Designing a nanobody against a Ycf48/Hcf136-like protein

The starting design was a 125-residue nanobody that sat against the last strand and a nearby loop of its target, a land plant protein containing a photosystem II assembly factor Ycf48/Hcf136-like domain. All structures and binding outcomes here were computed, not measured.

Target sequence: MGWRADGGLWLLVRGGGLFLSKGTGIVEDFEEALVQSRGFGILDVGYRSKDEAWAAGGSGVLLKTTKGGKTWVHDRAADNIPGNLYSVKFIGDNQGFVLGNDGVLLRYVG

Starting nanobody: QVQLVESGGGLVQAGGSLRLACIASGRTSSIRAMAWFRQAPGKEREFVAAIILEVGITYYGESVKGRFTISRDNAKNTVYLQMNRLKPEDTAVYFCAAESSGFVLVPRPGSYAFWGQGTQVTVSS

Modelled complex:
């Protein structure tokens, strides 16, 4: 689980589903995010800003949101990477990494 | 909708220098990274150097570290490859590549969507 940049929460459940808190205060309710990951689970989420975040998952799944987690679209950067992408980290708003199996390292470029 | 044109290739003696340029045109504001790859006859395309345009961070292949330098112009639509202390093993067609996605696997040719036609560099002994 982790913090969104707006102060809300995200969680991953067994089976790879992504859930977002409905608010940013006392967290009582979550709703499932609609992610199209081809049946592969989401393994990590990294927020760059309140609106932009990236979700990484099995079999080269890499998704981007520009709406704070409300919609997620596939990104070509991981096309033809067969292994799992298991970590997404941002340092500030202009450095970031996606880590995967077999030494795969994607670098944020803008 | 990005076009890349390389220039500066040619014939040079071992120990000499060349400077390649790659000029981007079209939707150049969308370009996030630019790179050089090279291909010798019968060999696979090899990563040479890359630059992340916004921040200026550079990467180099092991075989060229300390000899080659990638740089960019102020408008960030042209990159240069300064090649010093050239060896016969540097003989290849040099390709410029560019990517507009937010992430790149830097040494992988498949991470780059746009490619130039290539420029021949020949280093004689």
């Amino acid at each position: 689980m982790g913090w969104r940049a707006d102060g809300g929460l995200w969680l991953l459940v067994r089976g790879g589903g992504l859930f977002l808190s409905k608010g940013t205060g006392i967290v009582e309710d979550f709703e499932e995010a609609l992610v199209q990951s081809r049946g592969f689970g989401i393994l990590d989420v990294g927020y760059r800003s309140k609106d932009e975040a990236w979700a990484a998952g099995g079999s080269g799944v890499l998704l981007k949101t520009t709406k704070g987690g409300k919609t997620w679209v596939h990104d070509r950067a991981a096309d033809n990477i067969p292994g799992n992408l298991y970590s997404v980290k941002f340092i500030g708003d202009n450095q970031g990494f996606v880590l995967g199996n077999d030494g795969v390292l994607l670098r944020y470029v803008g | 909708q990005v076009q890349l044109v390389e220039s500066g290739g040619g014939l040079v003696q071992a120990g000499g220098s060349l400077r390649l340029a790659c000029i981007a045109s079209g939707r150049t504001s969308s370009i996030r990274a630019m790179a050089w790859f090279r291909q010798a006859p019968g060999k696979e395309r090899e990563f040479v150097a890359a630059i992340i345009l916004e921040v200026g961070i550079t990467y180099y292949g092991e075989s060229v570290k300390g000899r080659f330098t990638i740089s960019r112009d102020n408008a960030k639509n042209t990159v240069y490859l300064q090649m010093n202390r050239l060896k016969p093993e540097d003989t290849a067609v040099y390709f410029c590549a560019a990517e507009s996605s937010g992430f790149v696997l830097v040494p992988r040719p498949g991470s780059y969507a746009f490619w130039g036609q290539g420029t021949q560099v020949t280093v004689s002994s």

Numbering runs sequentially along each chain, not by an antibody scheme, and mutations are always in the binder. Its third binding loop, CDR3, made most of the contacts. Gly102 and Val104 formed backbone hydrogen bonds with target Val109 and Arg107, Phe103 lay among target residues including Trp54, Phe90 and Tyr108, and Glu99 formed a salt bridge with target Arg76. Arg32 in CDR1 and Ile52 in CDR2 rested against target Val109.

1. The first trial put histidine in place of Gly102 and glycine in place of Phe103. The predicted verdict was a greatly impaired binder. No reliable pose emerged. Removing the phenyl ring from its hydrophobic patch was a plausible cause, though the histidine may have contributed.

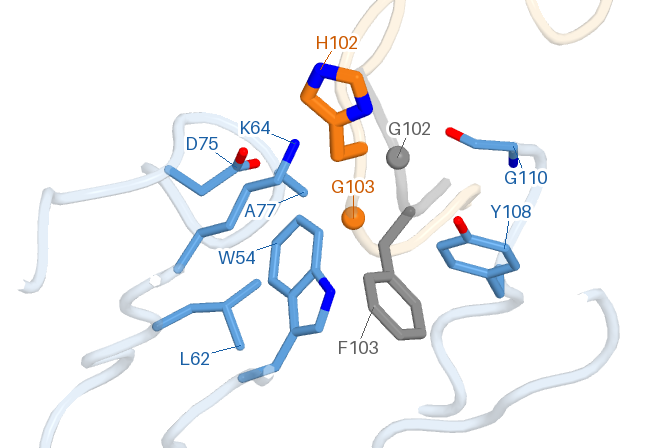
Binder His102 and Gly103, laid onto the earlier pose near target Trp54, Lys64 and Tyr108, with old side chains gray, new ones orange and target residues blue. Throughout, dashed lines are the polar contacts of just the one model drawn; the text goes by what most predictions agree on, which may be fewer bonds.

2. With aspartate in place of Val106 and histidine in place of Gly110, predicted recognition was far poorer than at the start. In CDR3, Val106 had only grazed target Arg107, while the Gly110 backbone had hydrogen-bonded to target Arg76. The variant could not be placed confidently, leaving the cause open.

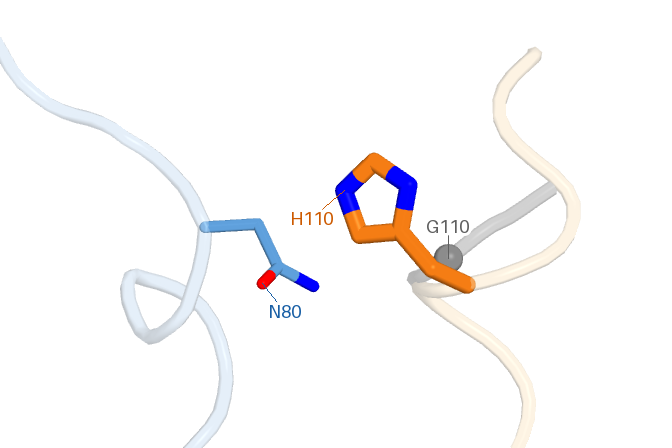
Histidine in place of binder Gly110, near target Asn80.

3. After tryptophan in place of Arg32 and glutamate in place of Val104, computed affinity fell sharply. Both original residues had touched target Val109, and the variant had no dependable pose. A charge beside that nonpolar side chain may have been costly, as may the bulky ring.

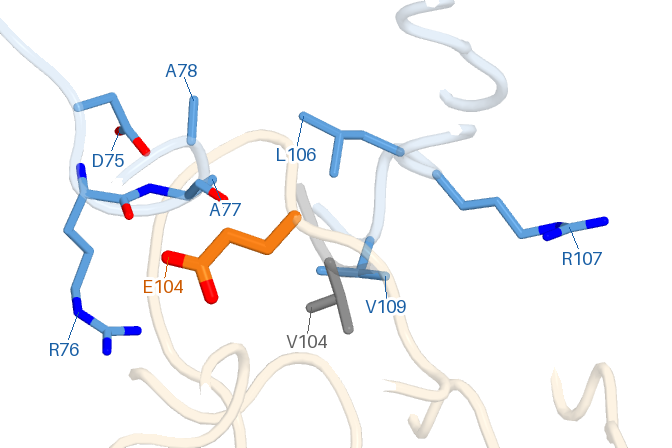
Glutamate in place of binder Val104, laid onto the earlier pose near target Arg107 and Val109.

4. Methionine in place of Tyr59 and arginine in place of Ser111 gave a binder predicted to be severely impaired. Tyr59 had hydrogen-bonded to target Arg107, and the Ser111 backbone to target Arg76. Repulsion between arginines was conceivable, but the new pose was too uncertain to tell.

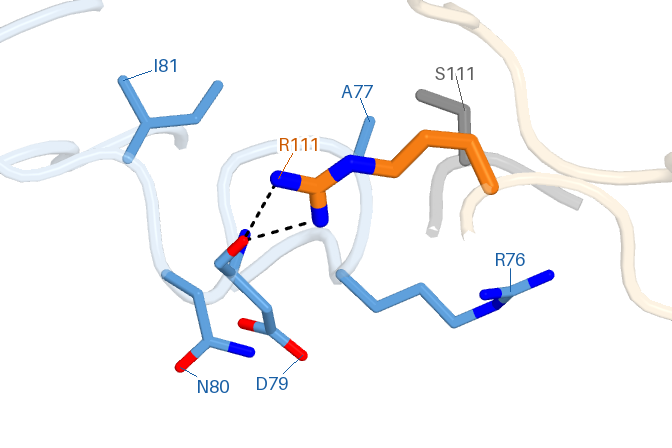
Arginine in place of binder Ser111, near target Arg76, Asp79 and Asn80.

5. With aspartate in place of Gly102 and glycine in place of Leu105, predicted recognition improved over the starting design. Asp102 kept the backbone bond to target Val109, added one to target Gly110, packed against target Trp54 and Tyr108, and formed a salt bridge with target Lys64. These gains probably outweighed the like charge of target Asp75 nearby and the leucine's lost packing against target Leu106. Both mutations were carried forward.

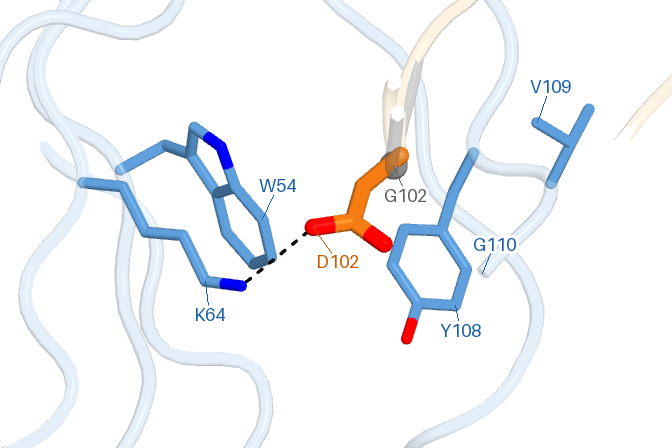
Aspartate in place of binder Gly102, near target Trp54, Lys64 and Tyr108.

6. After lysine in place of Arg32 and threonine in place of Glu54, computed affinity improved. Lys32 still lay against target Val109 and Gly110. In CDR2, Thr54 hydrogen-bonded to the backbone of target Val109, whereas glutamate had hardly reached the target. That bond may have helped, although Asp102 lost its backbone bond to target Gly110. Both mutations were kept.

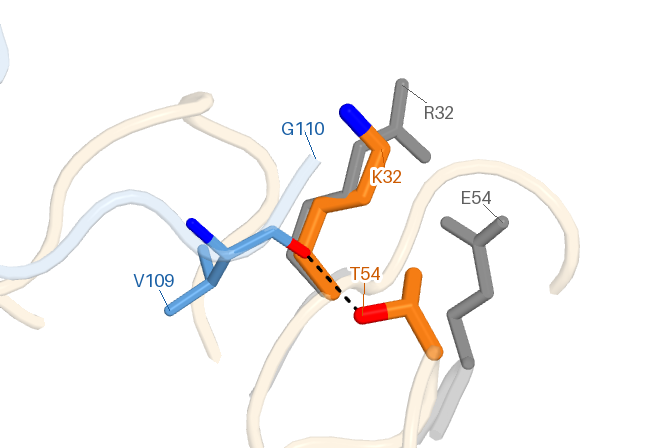
Binder Lys32 and Thr54, near target Val109 and Gly110.

7. Serine in place of Thr54 and isoleucine in place of Val104 gave a binder predicted to be roughly equivalent. Ser54 lost the hydrogen bond to target Val109, suggesting it was not essential, while Ile104 reproduced valine's contacts. The best design so far stood.

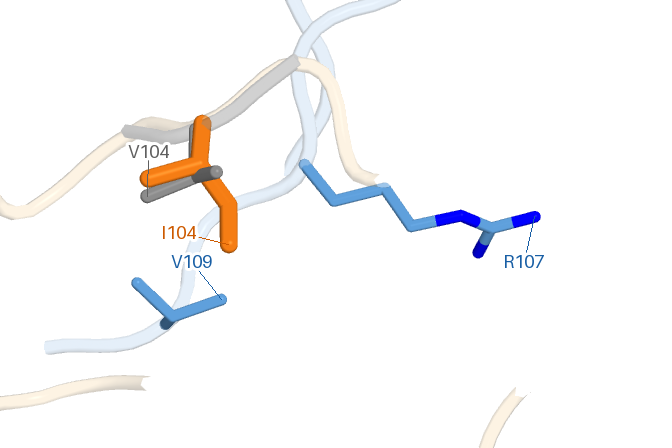
Isoleucine in place of binder Val104, near target Arg107 and Val109.

8. With glutamine in place of Glu99 and tryptophan in place of Ser101, predicted recognition was poorer than in the best design so far. Neutral Gln99 gave up the salt bridge to target Arg76. Trp101 touched that arginine as well as target Ala77, but apparently did not compensate.

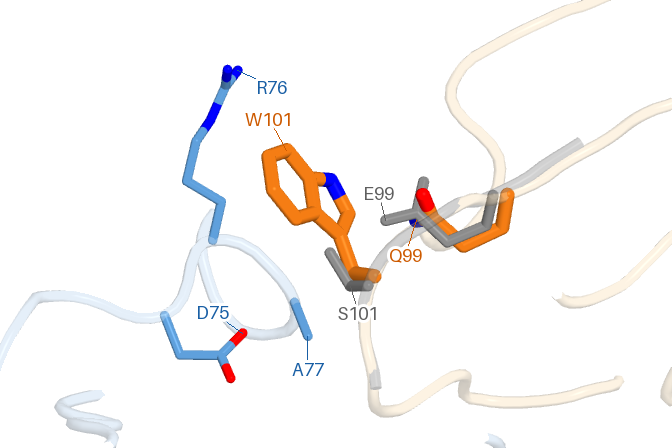
Binder Gln99 and Trp101, near target Asp75, Arg76 and Ala77.

9. After glutamate in place of Asp102 and arginine in place of Gly105, computed affinity was greatly reduced. Glu102 still paired with target Lys64, but the longer acid lay near target Glu52 and Asp75, suggesting repulsion. Arg105 brought a charge against nonpolar target Ile81 and Leu106, another possible cost.

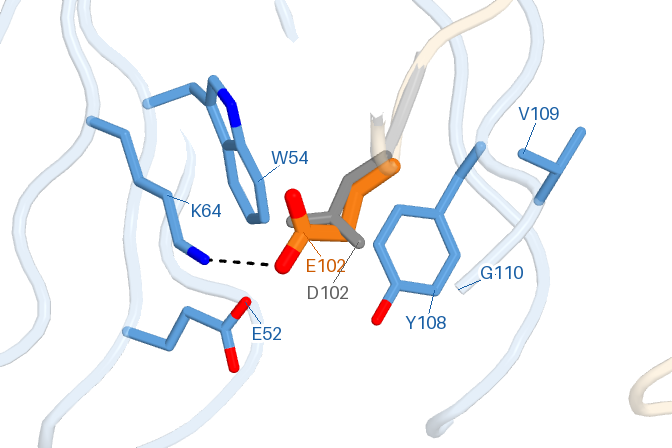
Glutamate in place of binder Asp102, near target Glu52, Trp54 and Lys64.

10. This trial put glutamate in place of Asp102 and isoleucine in place of Phe103. The predicted verdict was a badly impaired binder. No trustworthy pose was found. Branched isoleucine might fit poorly where the flat ring had lain, but Glu102 had also featured in the previous loss.

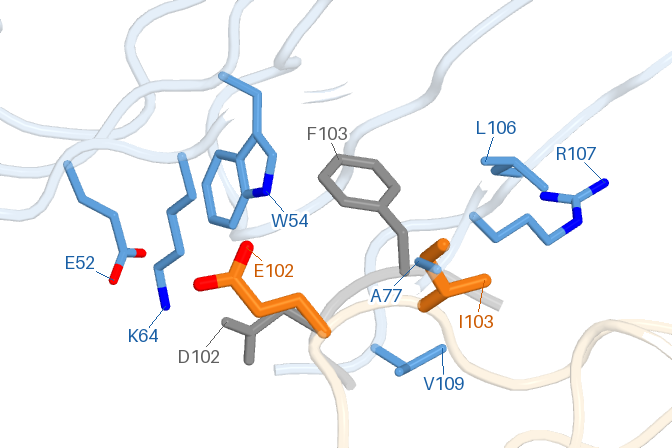
Binder Glu102 and Ile103, laid onto the earlier pose near target Trp54, Lys64 and Leu106.

11. With asparagine in place of Thr54 and glycine in place of Ser111, predicted recognition was far poorer. Asn54 lost the bond to target Val109, and binder Gly110 lost its backbone bond to target Asn80. Because the former loss had been tolerated in trial 7, a loosened CDR3 was a plausible explanation.

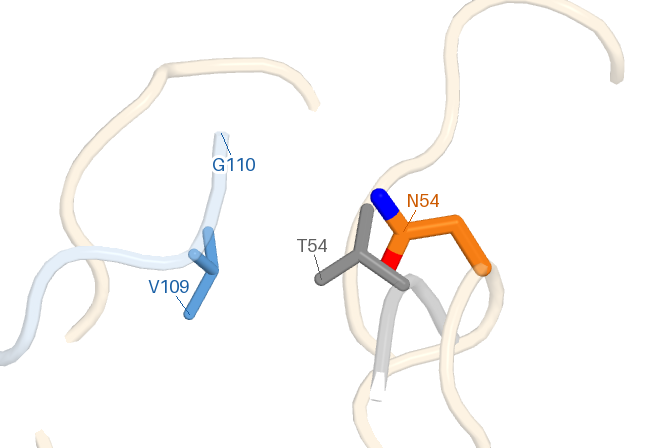
Asparagine in place of binder Thr54, near target Val109 and Gly110.

12. After tryptophan in place of Ile52 and valine in place of Glu99, computed affinity was essentially unchanged. Trp52 stayed against target Val109 and hydrogen-bonded to the backbone of target Tyr108. This perhaps offset losing both the salt bridge to target Arg76 and binder Thr54's hydrogen bond. Neither mutation was kept.

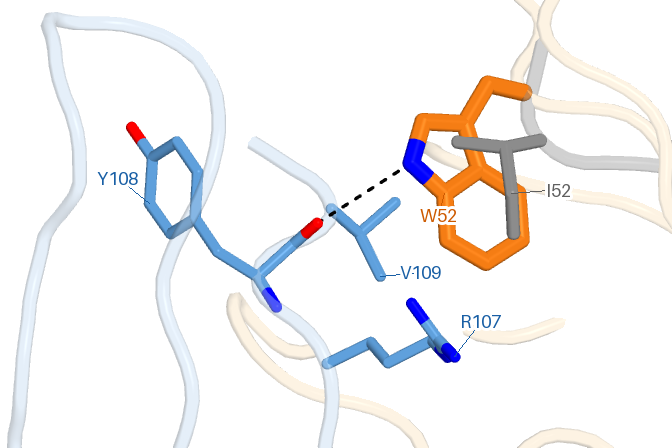
Tryptophan in place of binder Ile52, near target Arg107, Tyr108 and Val109.

13. Histidine in place of Thr54 and tyrosine in place of Gly110 gave a binder predicted to be impaired. His54 hydrogen-bonded to the backbones of target Val109 and Gly110. Tyr110 traded a backbone bond to target Asn80 for packing against target Asn80 and Ile81. Glycine's conformational freedom may have mattered more than the added contacts.

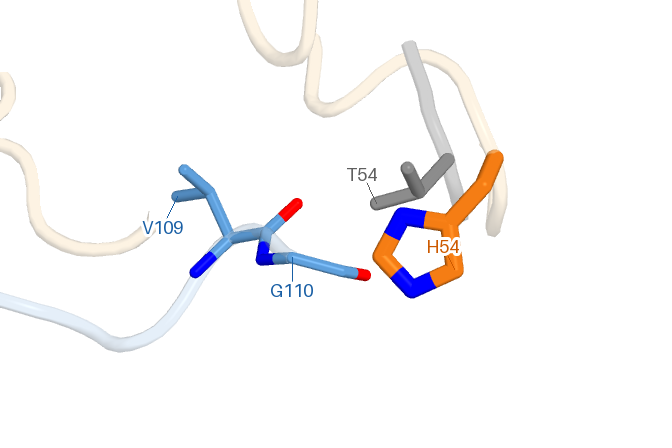
Histidine in place of binder Thr54, near target Val109 and Gly110.

14. With glycine in place of Lys32 and isoleucine in place of Val104, predicted recognition was poorer. Gly32 gave up the packing against target Val109 and Gly110, and binder Thr54 lost its hydrogen bond. Ile104 again matched valine's contacts, making the missing lysine the likelier cause.

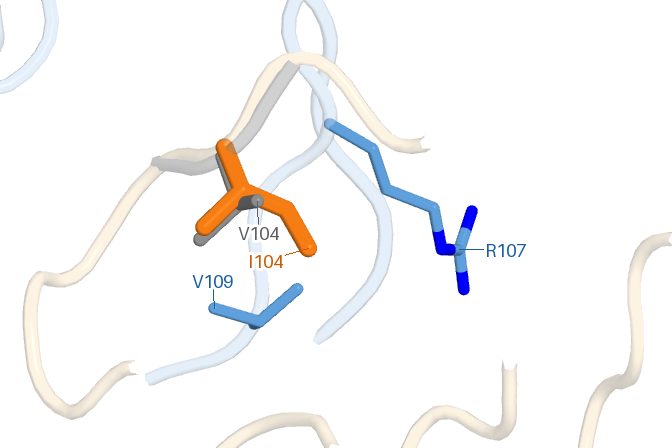
Isoleucine in place of binder Val104, beside target Arg107 and Val109.

15. After leucine in place of Ile31 and threonine in place of Ser101, computed affinity improved. Serine had packed against target Ala77, and threonine, a methyl group larger, also reached target Arg76. CDR1 position 31 made no lasting target contact before or after, though an indirect effect remained possible. Both mutations were carried forward.

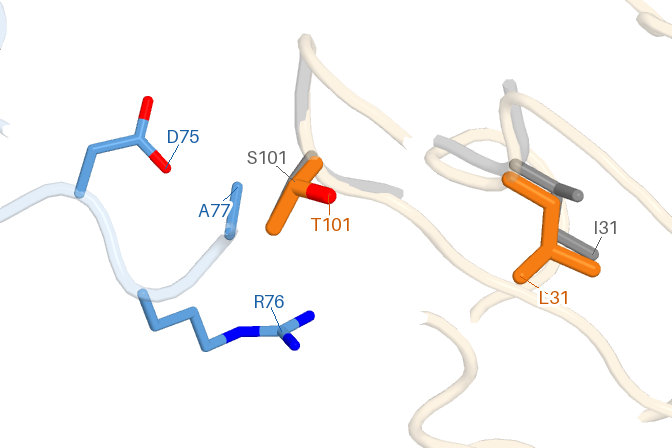
Binder Leu31 and Thr101, shown with target Asp75, Arg76 and Ala77.

16. Tyrosine in place of Thr101 and methionine in place of Phe103 gave a binder predicted to be greatly impaired. Met103 no longer reached target Phe97, Leu106 or Arg107, suggesting that it filled the patch less well. Tyr101 lost contact with target Ala77, and binder Ser100 lost a hydrogen bond to target Arg76.

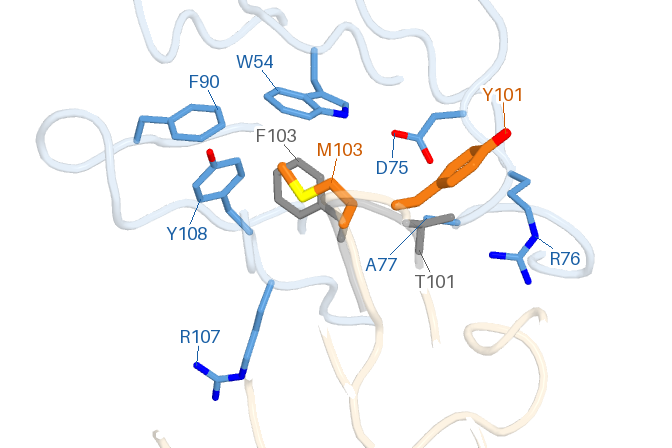
Binder Tyr101 and Met103, near target Trp54, Arg76, Phe90 and Tyr108.

17. With arginine in place of Tyr59 and isoleucine in place of Gly110, predicted recognition was far poorer than in the best design so far. Arg59 put a like charge beside target Arg107, where tyrosine had packed. Ile110 touched target Asn80 but lost the backbone bond to it. Either change could have hurt.

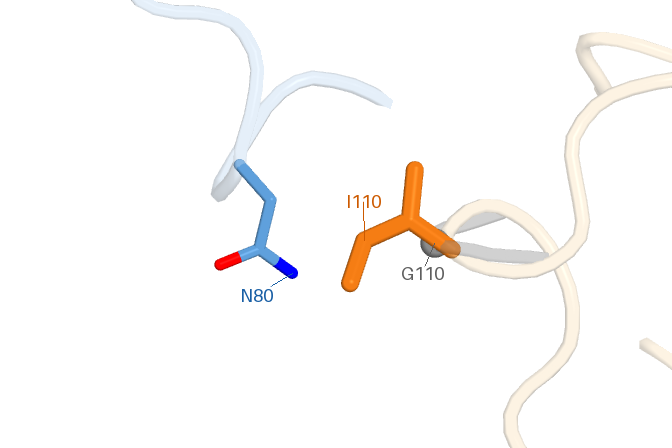
Isoleucine in place of binder Gly110, near target Asn80.

18. After leucine in place of both Ile52 and Thr101, computed affinity dropped steeply. Both leucines kept their predecessors' packing partners, but target Arg76 lost its salt bridge to binder Glu99 and its hydrogen bond to binder Ser100. The larger residue at 101 may have disturbed this polar network.

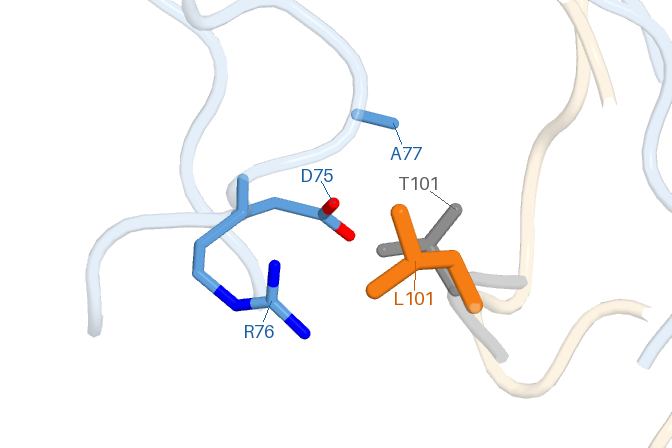
Leucine in place of binder Thr101, near target Asp75, Arg76 and Ala77.

The best design overall came from trial 15 and was predicted to bind far better than the start. It carried Leu31, Lys32, Thr54, Thr101, Asp102 and Gly105, and its interface was modelled with confidence.

Final nanobody: QVQLVESGGGLVQAGGSLRLACIASGRTSSLKAMAWFRQAPGKEREFVAAIILTVGITYYGESVKGRFTISRDNAKNTVYLQMNRLKPEDTAVYFCAAESTDFVGVPRPGSYAFWGQGTQVTVSS

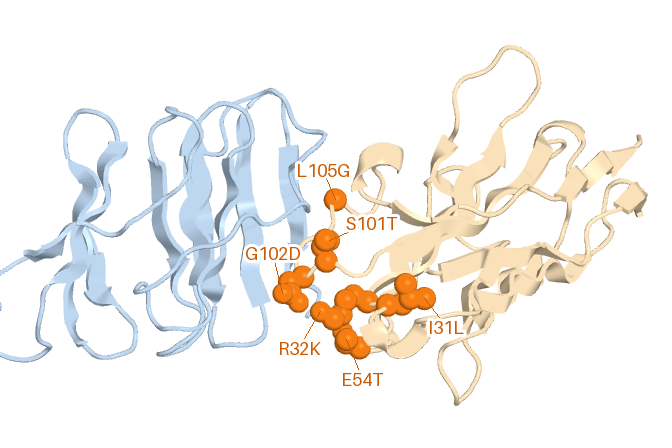
The final complex, with the target pale blue, the binder pale orange and side chains that differ from the start as orange spheres.

Since mutations came in pairs, preferences at single positions remained inferences. The predictions favored a CDR3 whose backbone paired with target Arg107 and Val109. They favored a short acid at 102 facing target Lys64, phenylalanine at 103 in the hydrophobic patch, and valine or isoleucine at 104. Against the target's Arg76 to Asn80 loop, they favored compact threonine at 101, glycine at 110 and serine at 111, with Glu99 supplying a salt bridge that seemed replaceable. Binder Lys32, Ile52 and Thr54 gathered around target Val109, and Tyr59 lay against target Arg107. The predictions disfavored variants that removed the ring at 103 or the side chain at 32, lengthened the acid at 102, put bulky residues at 101 or 110, or placed arginine near the target's own arginines.